Shaping a minibinder against the CUB domain of mouse Seizure 6-like protein 2

The target is a CUB domain of mouse Seizure 6-like protein 2: CGGELSEPAGVVLSPDWPQSYSPGQDCVWGLHVQEEKRILLQVEILNVREGDMLTLFDGDGPSARVLAQLRGPQPRRRLLSSGPDLTLQFQAPPGPPNPGLGQGFVLHFKEV

The starting design is a minibinder of 82 residues: HIRALAVKARESKDGFVVVLRLLEEETGEDRLVIVDIPRSDAVDNTMVFSYRDEDGDVADFTVTLENGKTTWSARDSRGNNQ

Co-folded model of the target and the binder:
Amino acid sequence: CGGELSEPAGVVLSPDWPQSYSPGQDCVWGLHVQEEKRILLQVEILNVREGDMLTLFDGDGPSARVLAQLRGPQPRRRLLSSGPDLTLQFQAPPGPPNPGLGQGFVLHFKEV
Amino acid sequence: HIRALAVKARESKDGFVVVLRLLEEETGEDRLVIVDIPRSDAVDNTMVFSYRDEDGDVADFTVTLENGKTTWSARDSRGNNQ
């Protein structure tokens, strides 16, 4: 899971989507667009189990400033990076899954 | 008119699922569409299908999933490649 995406638009899916994700996840995606552009990230589907989390970092790498931490079910929403890089980290602890179906997430992004 | 910005496919239990990121050129509105393709409709992990929106605009897609990588092409109703 995870990887580097350097396209002007793309789709990011939780592990095993459309099936439920397994516990013990630590996935990192790096999104990179043209230097003078920004990234519009759109949450289409997000429903992760209790205690699991998708963190958005505003920049290249997980040491960048946290833009958002997304838990549980989320409505469709939009988030905008400050620059051409955005980092996503999905964490689900190992062991028995917490309550919830673990549907996962479908995200899409484009440069703006 | 429909323009495809990104396409991603995954193998599912019953075949394939294809996620389309589409742009409505006239309004600038983008949307995400999820298409389920039965395994019987795919040939050598290649899926050929059409998407019609509410306004009757159509785009034709060819999508191949190989080694976890999606390759794709799309053609709108005017015959423009994407």
């Amino acid at each position: 899971c995870g990887g580097e995406l350097s396209e002007p638009a793309g789709v990011v899916l939780s592990p095993d989507w459309p099936q439920s994700y397994s516990p013990g996840q630590d996935c990192v995606w790096g999104l990179h667009v043209q230097e003078e552009k920004r990234i519009l990230l759109q949450v289409e589907i997000l429903n992760v189990r209790e205690g699991d989390m998708l963190t958005l970092f505003d920049g290249d790498g997980p040491s960048a400033r946290v833009l958002a931490q997304l838990r549980g079910p989320q409505p469709r929403r939009r988030l905008l990076s400050s620059g051409p890089d955005l980092t996503l980290q999905f964490q689900a602890p190992p062991g028995p899954p917490n309550p919830g179906l673990g549907q996962g997430f479908v995200l899409h992004f484009k440069e703006v | 008119h429909i323009r495809a910005l990104a396409v991603k496919a995954r193998e599912s239990k019953d075949g394939f699922v294809v996620v389309l990121r589409l742009l409505e050129e006239e309004t600038g509105e983008d949307r995400l569409v999820i298409v389920d393709i039965p395994r019987s409709d795919a040939v050598d992990n290649t899926m050929v299908f059409s998407y019609r929106d509410e306004d009757g605009d159509v785009a034709d897609f060819t999508v191949t999933l190989e080694n976890g990588k999606t390759t794709w092409s799309a053609r709108d109703s005017r015959g423009n490649n994407q």

The site spans several target strands and a neighbouring loop. On the target, Val11 and Leu13 offer nonpolar surface that continues into Trp17 and Pro18 of the loop, while Val106 lies beside a more polar region containing Gln42, Glu44, His108 and Lys110.

The binder meets this surface mainly with three strands. On the first, Lys8 rests against target Val11 and Leu13, and Arg10 reaches the target loop. Binder Val17 and Val19 on the second strand and Ile34 on the third gather around target Trp17. Binder Arg21, Asp30 and Leu32 face the more polar region.

All structures and all effects on binding described here are computed rather than measured. Each mutant is made from the best design so far, called the baseline, and compared with it.

Against the baseline, R10V is predicted to lose on binding. Binder Arg10 lies against target Leu13 and hydrogen-bonds to the backbone of target Ser14 and Trp17. Valine is short and has no side-chain donor, so it cannot replace those bonds. That is a plausible cause, although the mutant cannot be placed reliably on the target.

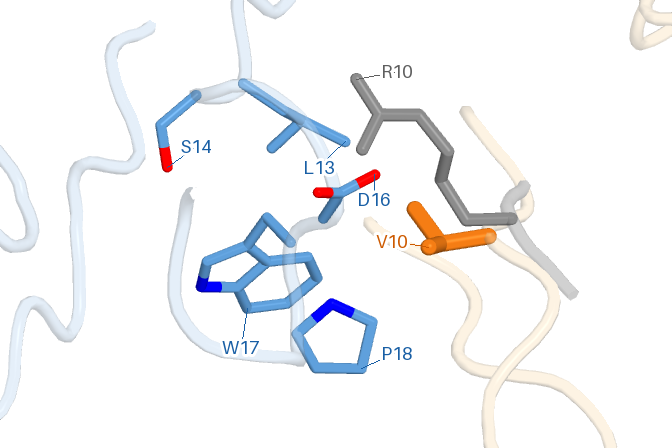
R10V is overlaid on the earlier pose, with the old side chain gray, the new one orange, and target residues including Leu13, Ser14 and Trp17 blue. The close-ups each come from a single predicted structure, whose polar contacts are dashed; the discussion ignores those that don't recur across predictions.

The L32H mutant is one to drop, as it is expected to bind far worse. Binder Leu32, on the third strand, fits against target Glu44, Val106 and His108. Even polar residues offer carbon surface that a leucine can cover. Histidine brings a flat, polar ring that presumably suits this spot poorly, but there is no trustworthy pose to confirm it.

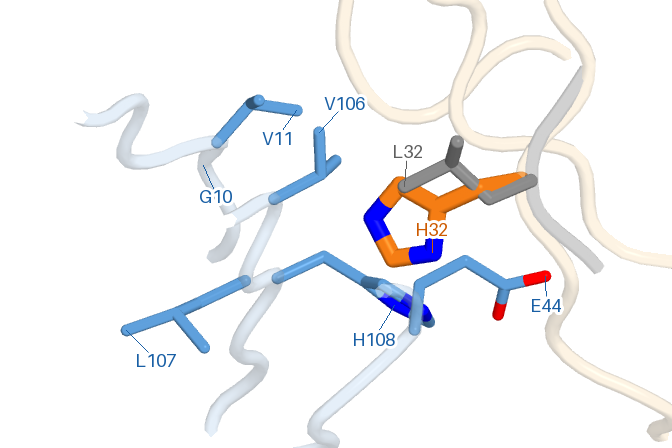
L32H is overlaid on the earlier pose near target Glu44, Val106 and His108.

The D30F mutant looks, as modelled, like a far worse binder than the baseline. Binder Asp30, also on the third strand, touches target Lys110 and forms a salt bridge with it. Phenylalanine removes the charge and adds a large nonpolar ring. No dependable pose emerges, and this mutant alone cannot separate the effect of size from that of polarity.

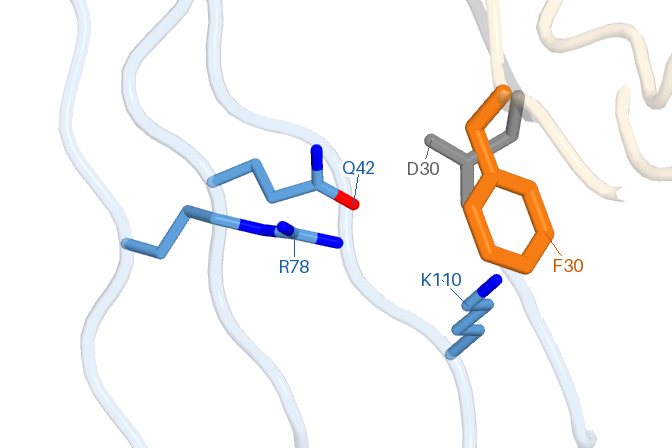
D30F is overlaid on the earlier pose beside target Gln42, Arg78 and Lys110.

Per the model, L5K probably leaves recognition of the target intact. Binder Leu5 sits in a loop and only grazes target Ala9, and lysine finds no lasting partner. Elsewhere, binder Ala6 and Lys8 lose packing while Arg10, Arg21 and Asp30 gain contacts. The side chain at position 5 seems to contribute little, and with nothing gained overall, leucine stays.

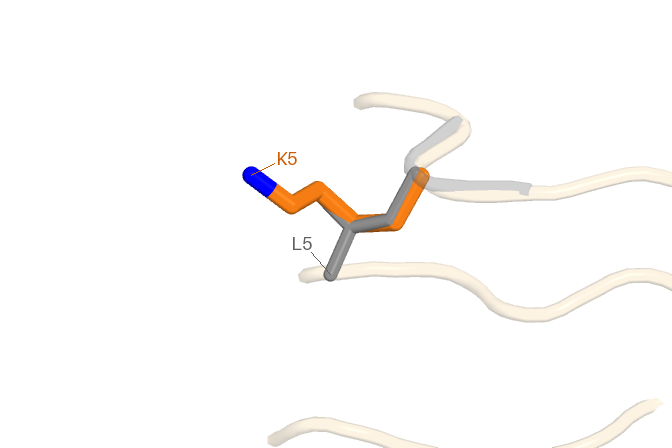
L5K is shown with the old binder laid onto the new pose and no target residue near enough to draw.

The R10Q mutant is predicted to bind the target far less avidly than the baseline. Glutamine can donate hydrogen bonds, but it is shorter than arginine and neutral, and the mutant has no well-defined placement. Taken with R10V, this suggests that holding the backbone of target Ser14 and Trp17 calls for arginine's reach or its charged guanidinium group, beyond polarity alone.

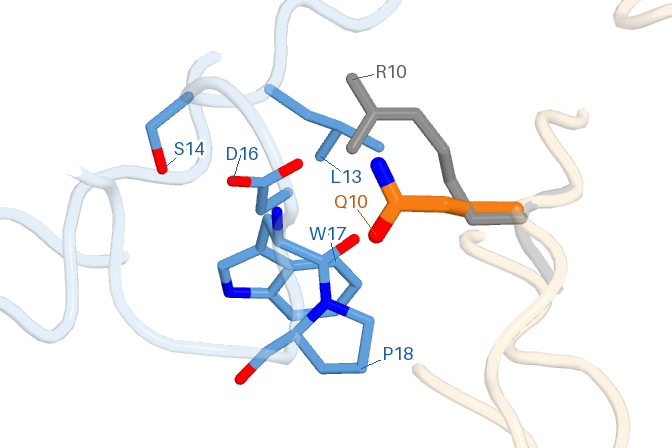
R10Q is overlaid on the earlier pose near target Leu13, Ser14 and Trp17.

Against the baseline, A6V loses on predicted binding. Binder Ala6, in a loop, nestles against target Gly10, whereas valine keeps no stable contact and the pose shifts. Some new contacts form, but binder Lys8 leaves target Val11, and binder Arg10 loses both its packing with target Leu13 and its bond to Ser14. A glycine allows a very close approach, so the branched valine may be too large for the original arrangement.

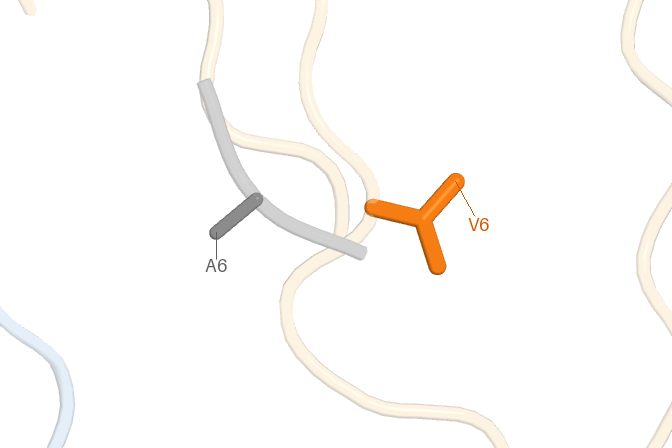
A6V is shown with the old binder laid onto the new pose and no target residue within drawing distance.

The D30H mutant is dropped, with much poorer computed binding. Histidine is polar but mostly uncharged, so it cannot reproduce the salt bridge from binder Asp30 to target Lys110. Its own contacts are uncertain. Since a polar ring fares as badly as a nonpolar one, bulk becomes a reasonable suspect at this position.

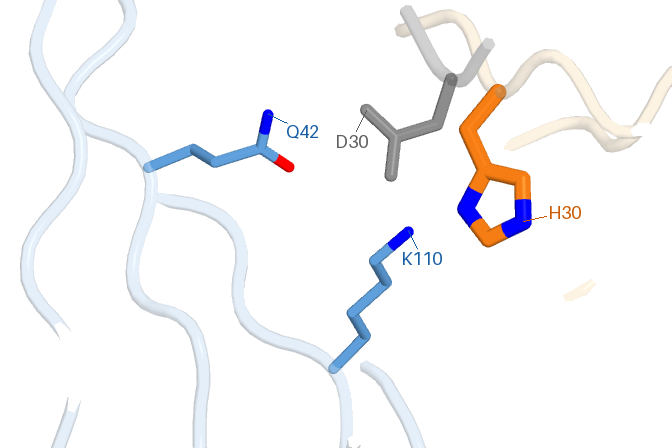
D30H is shown with target Gln42 and Lys110.

The R21P mutant looks like a far better binder than the baseline in the prediction. Binder Arg21, on the second strand, hydrogen-bonds to target Gln42 and His108 and lies against His108 and Lys110, which puts its positive charge close to that of the lysine. Proline gives up the hydrogen bonds and settles against target Val11 and His108.

Relief of charge repulsion, together with compact nonpolar packing, probably outweighs the lost bonds. Proline also restricts the backbone, and this one substitution cannot tell these effects apart. Note that proline often disrupts strands, so the result belongs to this particular setting. R21P is carried forward into the baseline.

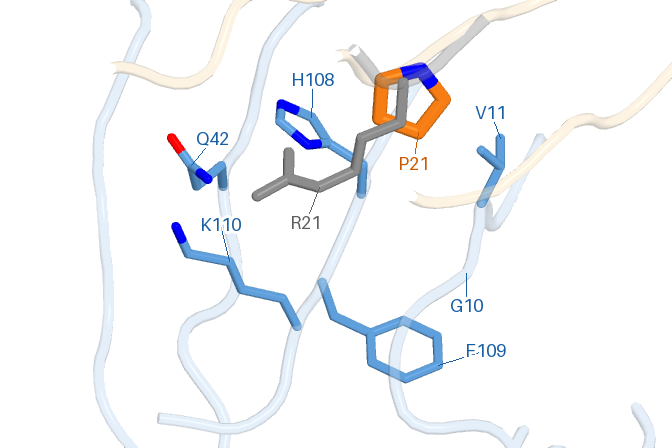
R21P is shown with target Val11, Gln42, His108 and Lys110.

Per the model, L32Q probably impairs recognition of the target severely. The contacts of binder Leu32 with target Glu44, Val106 and His108 give way to a complex with no reliable pose. Glutamine is flexible and close to leucine in size, but its amide is costly to bury without partners. As with histidine, the likely problem is the loss of a well-fitting hydrocarbon side chain.

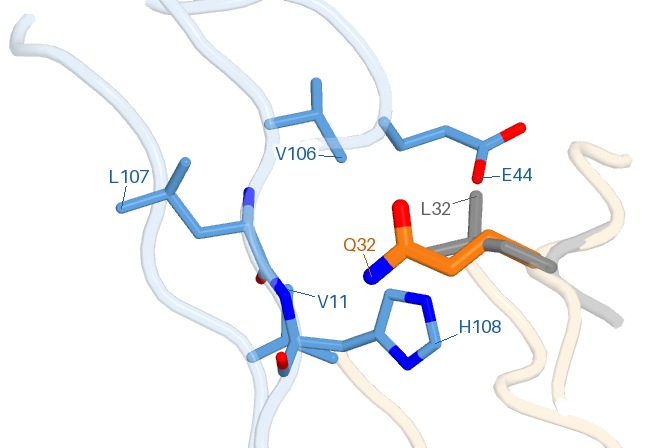
L32Q is overlaid on the earlier pose near target Glu44, Val106 and His108.

The L5P mutant is expected to bind much less avidly than the baseline. Binder Leu5 now brushes target Ala9 and Lys110, and proline retains only the faint contact with Ala9. Binder Leu32 loses target His108, while binder Asp30 gains a salt bridge to target Arg78. The contacts at position 5 hardly explain so large a loss. Because lysine is tolerated there, proline's constraint on the loop backbone is a more plausible cause.

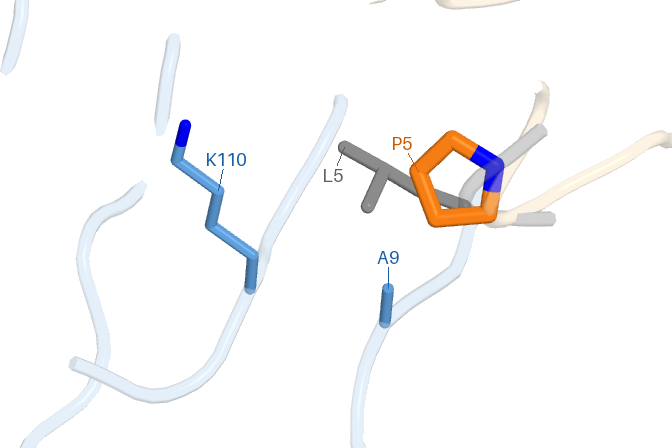
L5P is shown with target Ala9 and Lys110.

Against the baseline, L5V is predicted to roughly tie on binding. Valine stays at the margin, skimming target Ala9 and His108. Binder Lys8 gains a hydrogen bond to the backbone of target Val11, and binder Glu29 pairs with target Arg78, but binder Pro21, Asp30 and Leu32 give up some contact. These changes may offset one another, and Leu5 is retained.

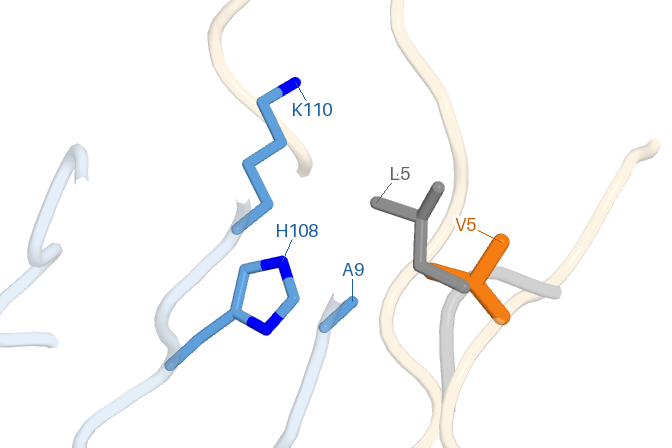
L5V is shown with target Ala9, His108 and Lys110.

The D30T mutant is a keeper, predicted to bind the target better. In this baseline, binder Asp30 hydrogen-bonds to target Gln42 as well as forming its salt bridge with Lys110. Threonine instead rests against target His108 and hydrogen-bonds to Lys110. Next door, binder Glu29 gains a salt bridge to target Arg78, although binder Ala6, Pro21 and Leu32 lose some packing.

This sharpens the reading of D30F and D30H. A negative charge at position 30 is evidently dispensable, and a small side chain able to hydrogen-bond is what aspartate and threonine have in common. The baseline becomes R21P/D30T.

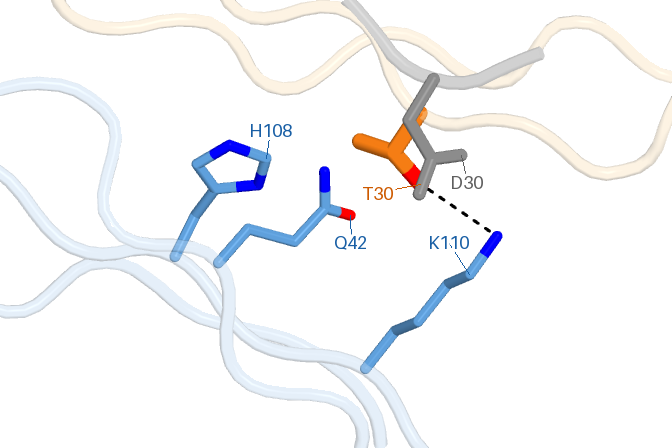
D30T is shown with target Gln42, His108 and Lys110.

The R10E mutant looks, as computed, like a far worse binder than the baseline. Glutamate preserves the packing against target Leu13 but loses the hydrogen bonds to the backbone of Ser14 and Trp17, while binder Pro21 regains target His108. A carboxylate cannot donate to backbone carbonyls as arginine can, and it also reverses the charge. Valine, glutamine and glutamate together point to a need for a long, positively charged donor.

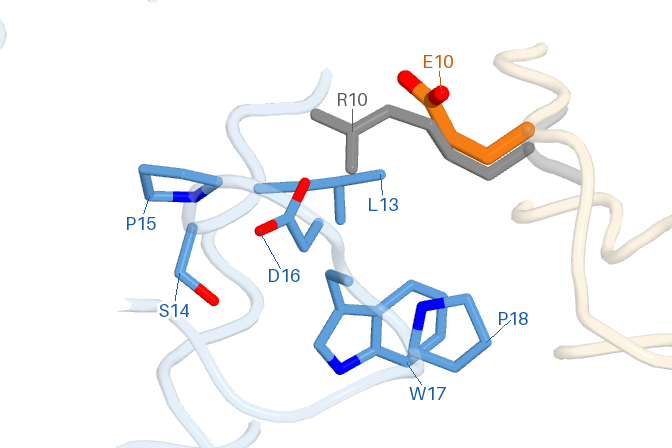
R10E is shown with target Leu13, Ser14, Asp16 and Trp17.

Per the model, E29K probably weakens recognition of the target greatly. Binder Glu29, on the third strand, forms a salt bridge with target Arg78, whereas lysine makes no persistent contact. The backbone hydrogen bond from binder Gly28 to target Lys110 also disappears, as does the packing of binder Thr30 on target His108 and binder Ser12 on target Pro18. Gains at binder Ala6 and Pro21 do not compensate. Replacing an attractive charge with a repulsive one may unsettle this stretch of the strand.

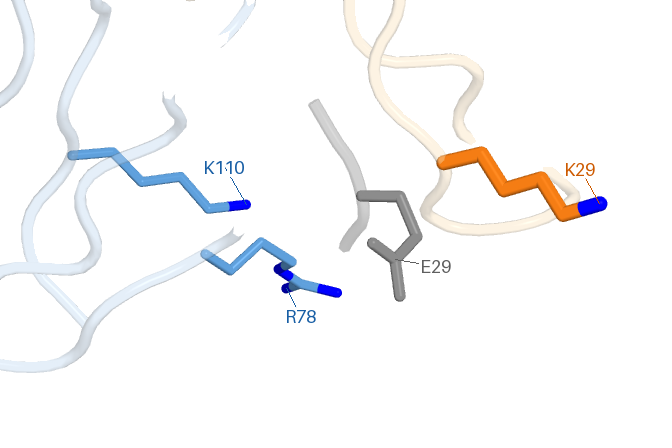
E29K is shown with target Arg78 and Lys110.

The T30H mutant is predicted to bind far less avidly than the baseline. Locally, histidine seems well accommodated: it gives up threonine's hydrogen bond to target Lys110, but bonds to Gln42 and lies against His108 and Lys110. Farther away, binder Gly28 loses its bond to target Lys110, binder Arg10 its bond to target Ser14, and binder Lys8 its contact with target Val11. In keeping with the earlier rings at this position, the larger side chain may fit only at the expense of the wider interface.

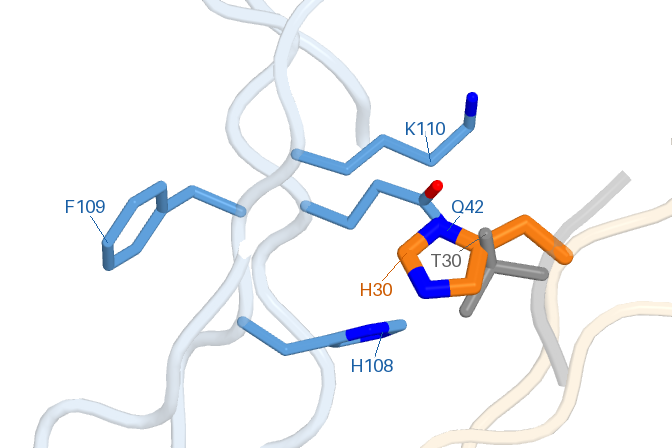
T30H is shown with target Gln42, His108 and Lys110.

Against the baseline, L32P is expected to lose heavily on binding. Binder Leu32 covers target Glu44 and His108, while proline reaches only Glu44. Binder Thr30 also loses its hydrogen bond to target Lys110, though binder Ala6 and Pro21 gain packing. Proline is nonpolar but short, and it lacks a backbone amide hydrogen, so it may both underfill the site and disturb the third strand.

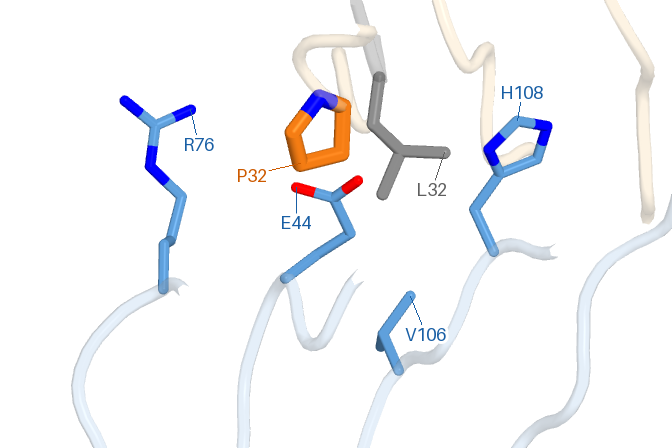
L32P is shown with target Glu44, Val106 and His108.

The best design overall is R21P/D30T, which has a confidently modelled interface and is predicted to bind far better than the start: HIRALAVKARESKDGFVVVLPLLEEETGETRLVIVDIPRSDAVDNTMVFSYRDEDGDVADFTVTLENGKTTWSARDSRGNNQ

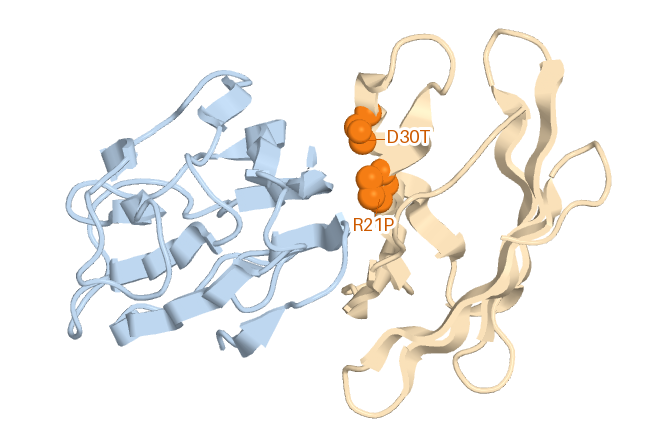
The whole final complex is shown with the target pale blue, the binder pale orange, and the side chains from R21P/D30T as orange spheres.

The predictions favor a binder that holds both the target loop and the adjoining strands. At the loop, they favor arginine at binder position 10, bonding to the backbone of target Ser14 and Trp17. Binder Lys8, Val17, Val19 and Ile34 cover the nonpolar surface of target Val11, Leu13, Trp17 and Pro18, although no substitution tests them. At binder position 32, leucine is preferred to polar side chains or proline.

Near target His108 and Lys110, the predictions favor compact side chains: proline over arginine at binder position 21, and a small hydrogen-bonding residue, best of all threonine among those tried, at position 30. Binder position 29 is best kept acidic to pair with target Arg78, and position 6 kept small, while position 5 accepts leucine, lysine or valine. The changes they warn against are positive charge at binder positions 21 and 29, bulky rings at 30, proline at 5 or 32, and loss of the arginine at 10.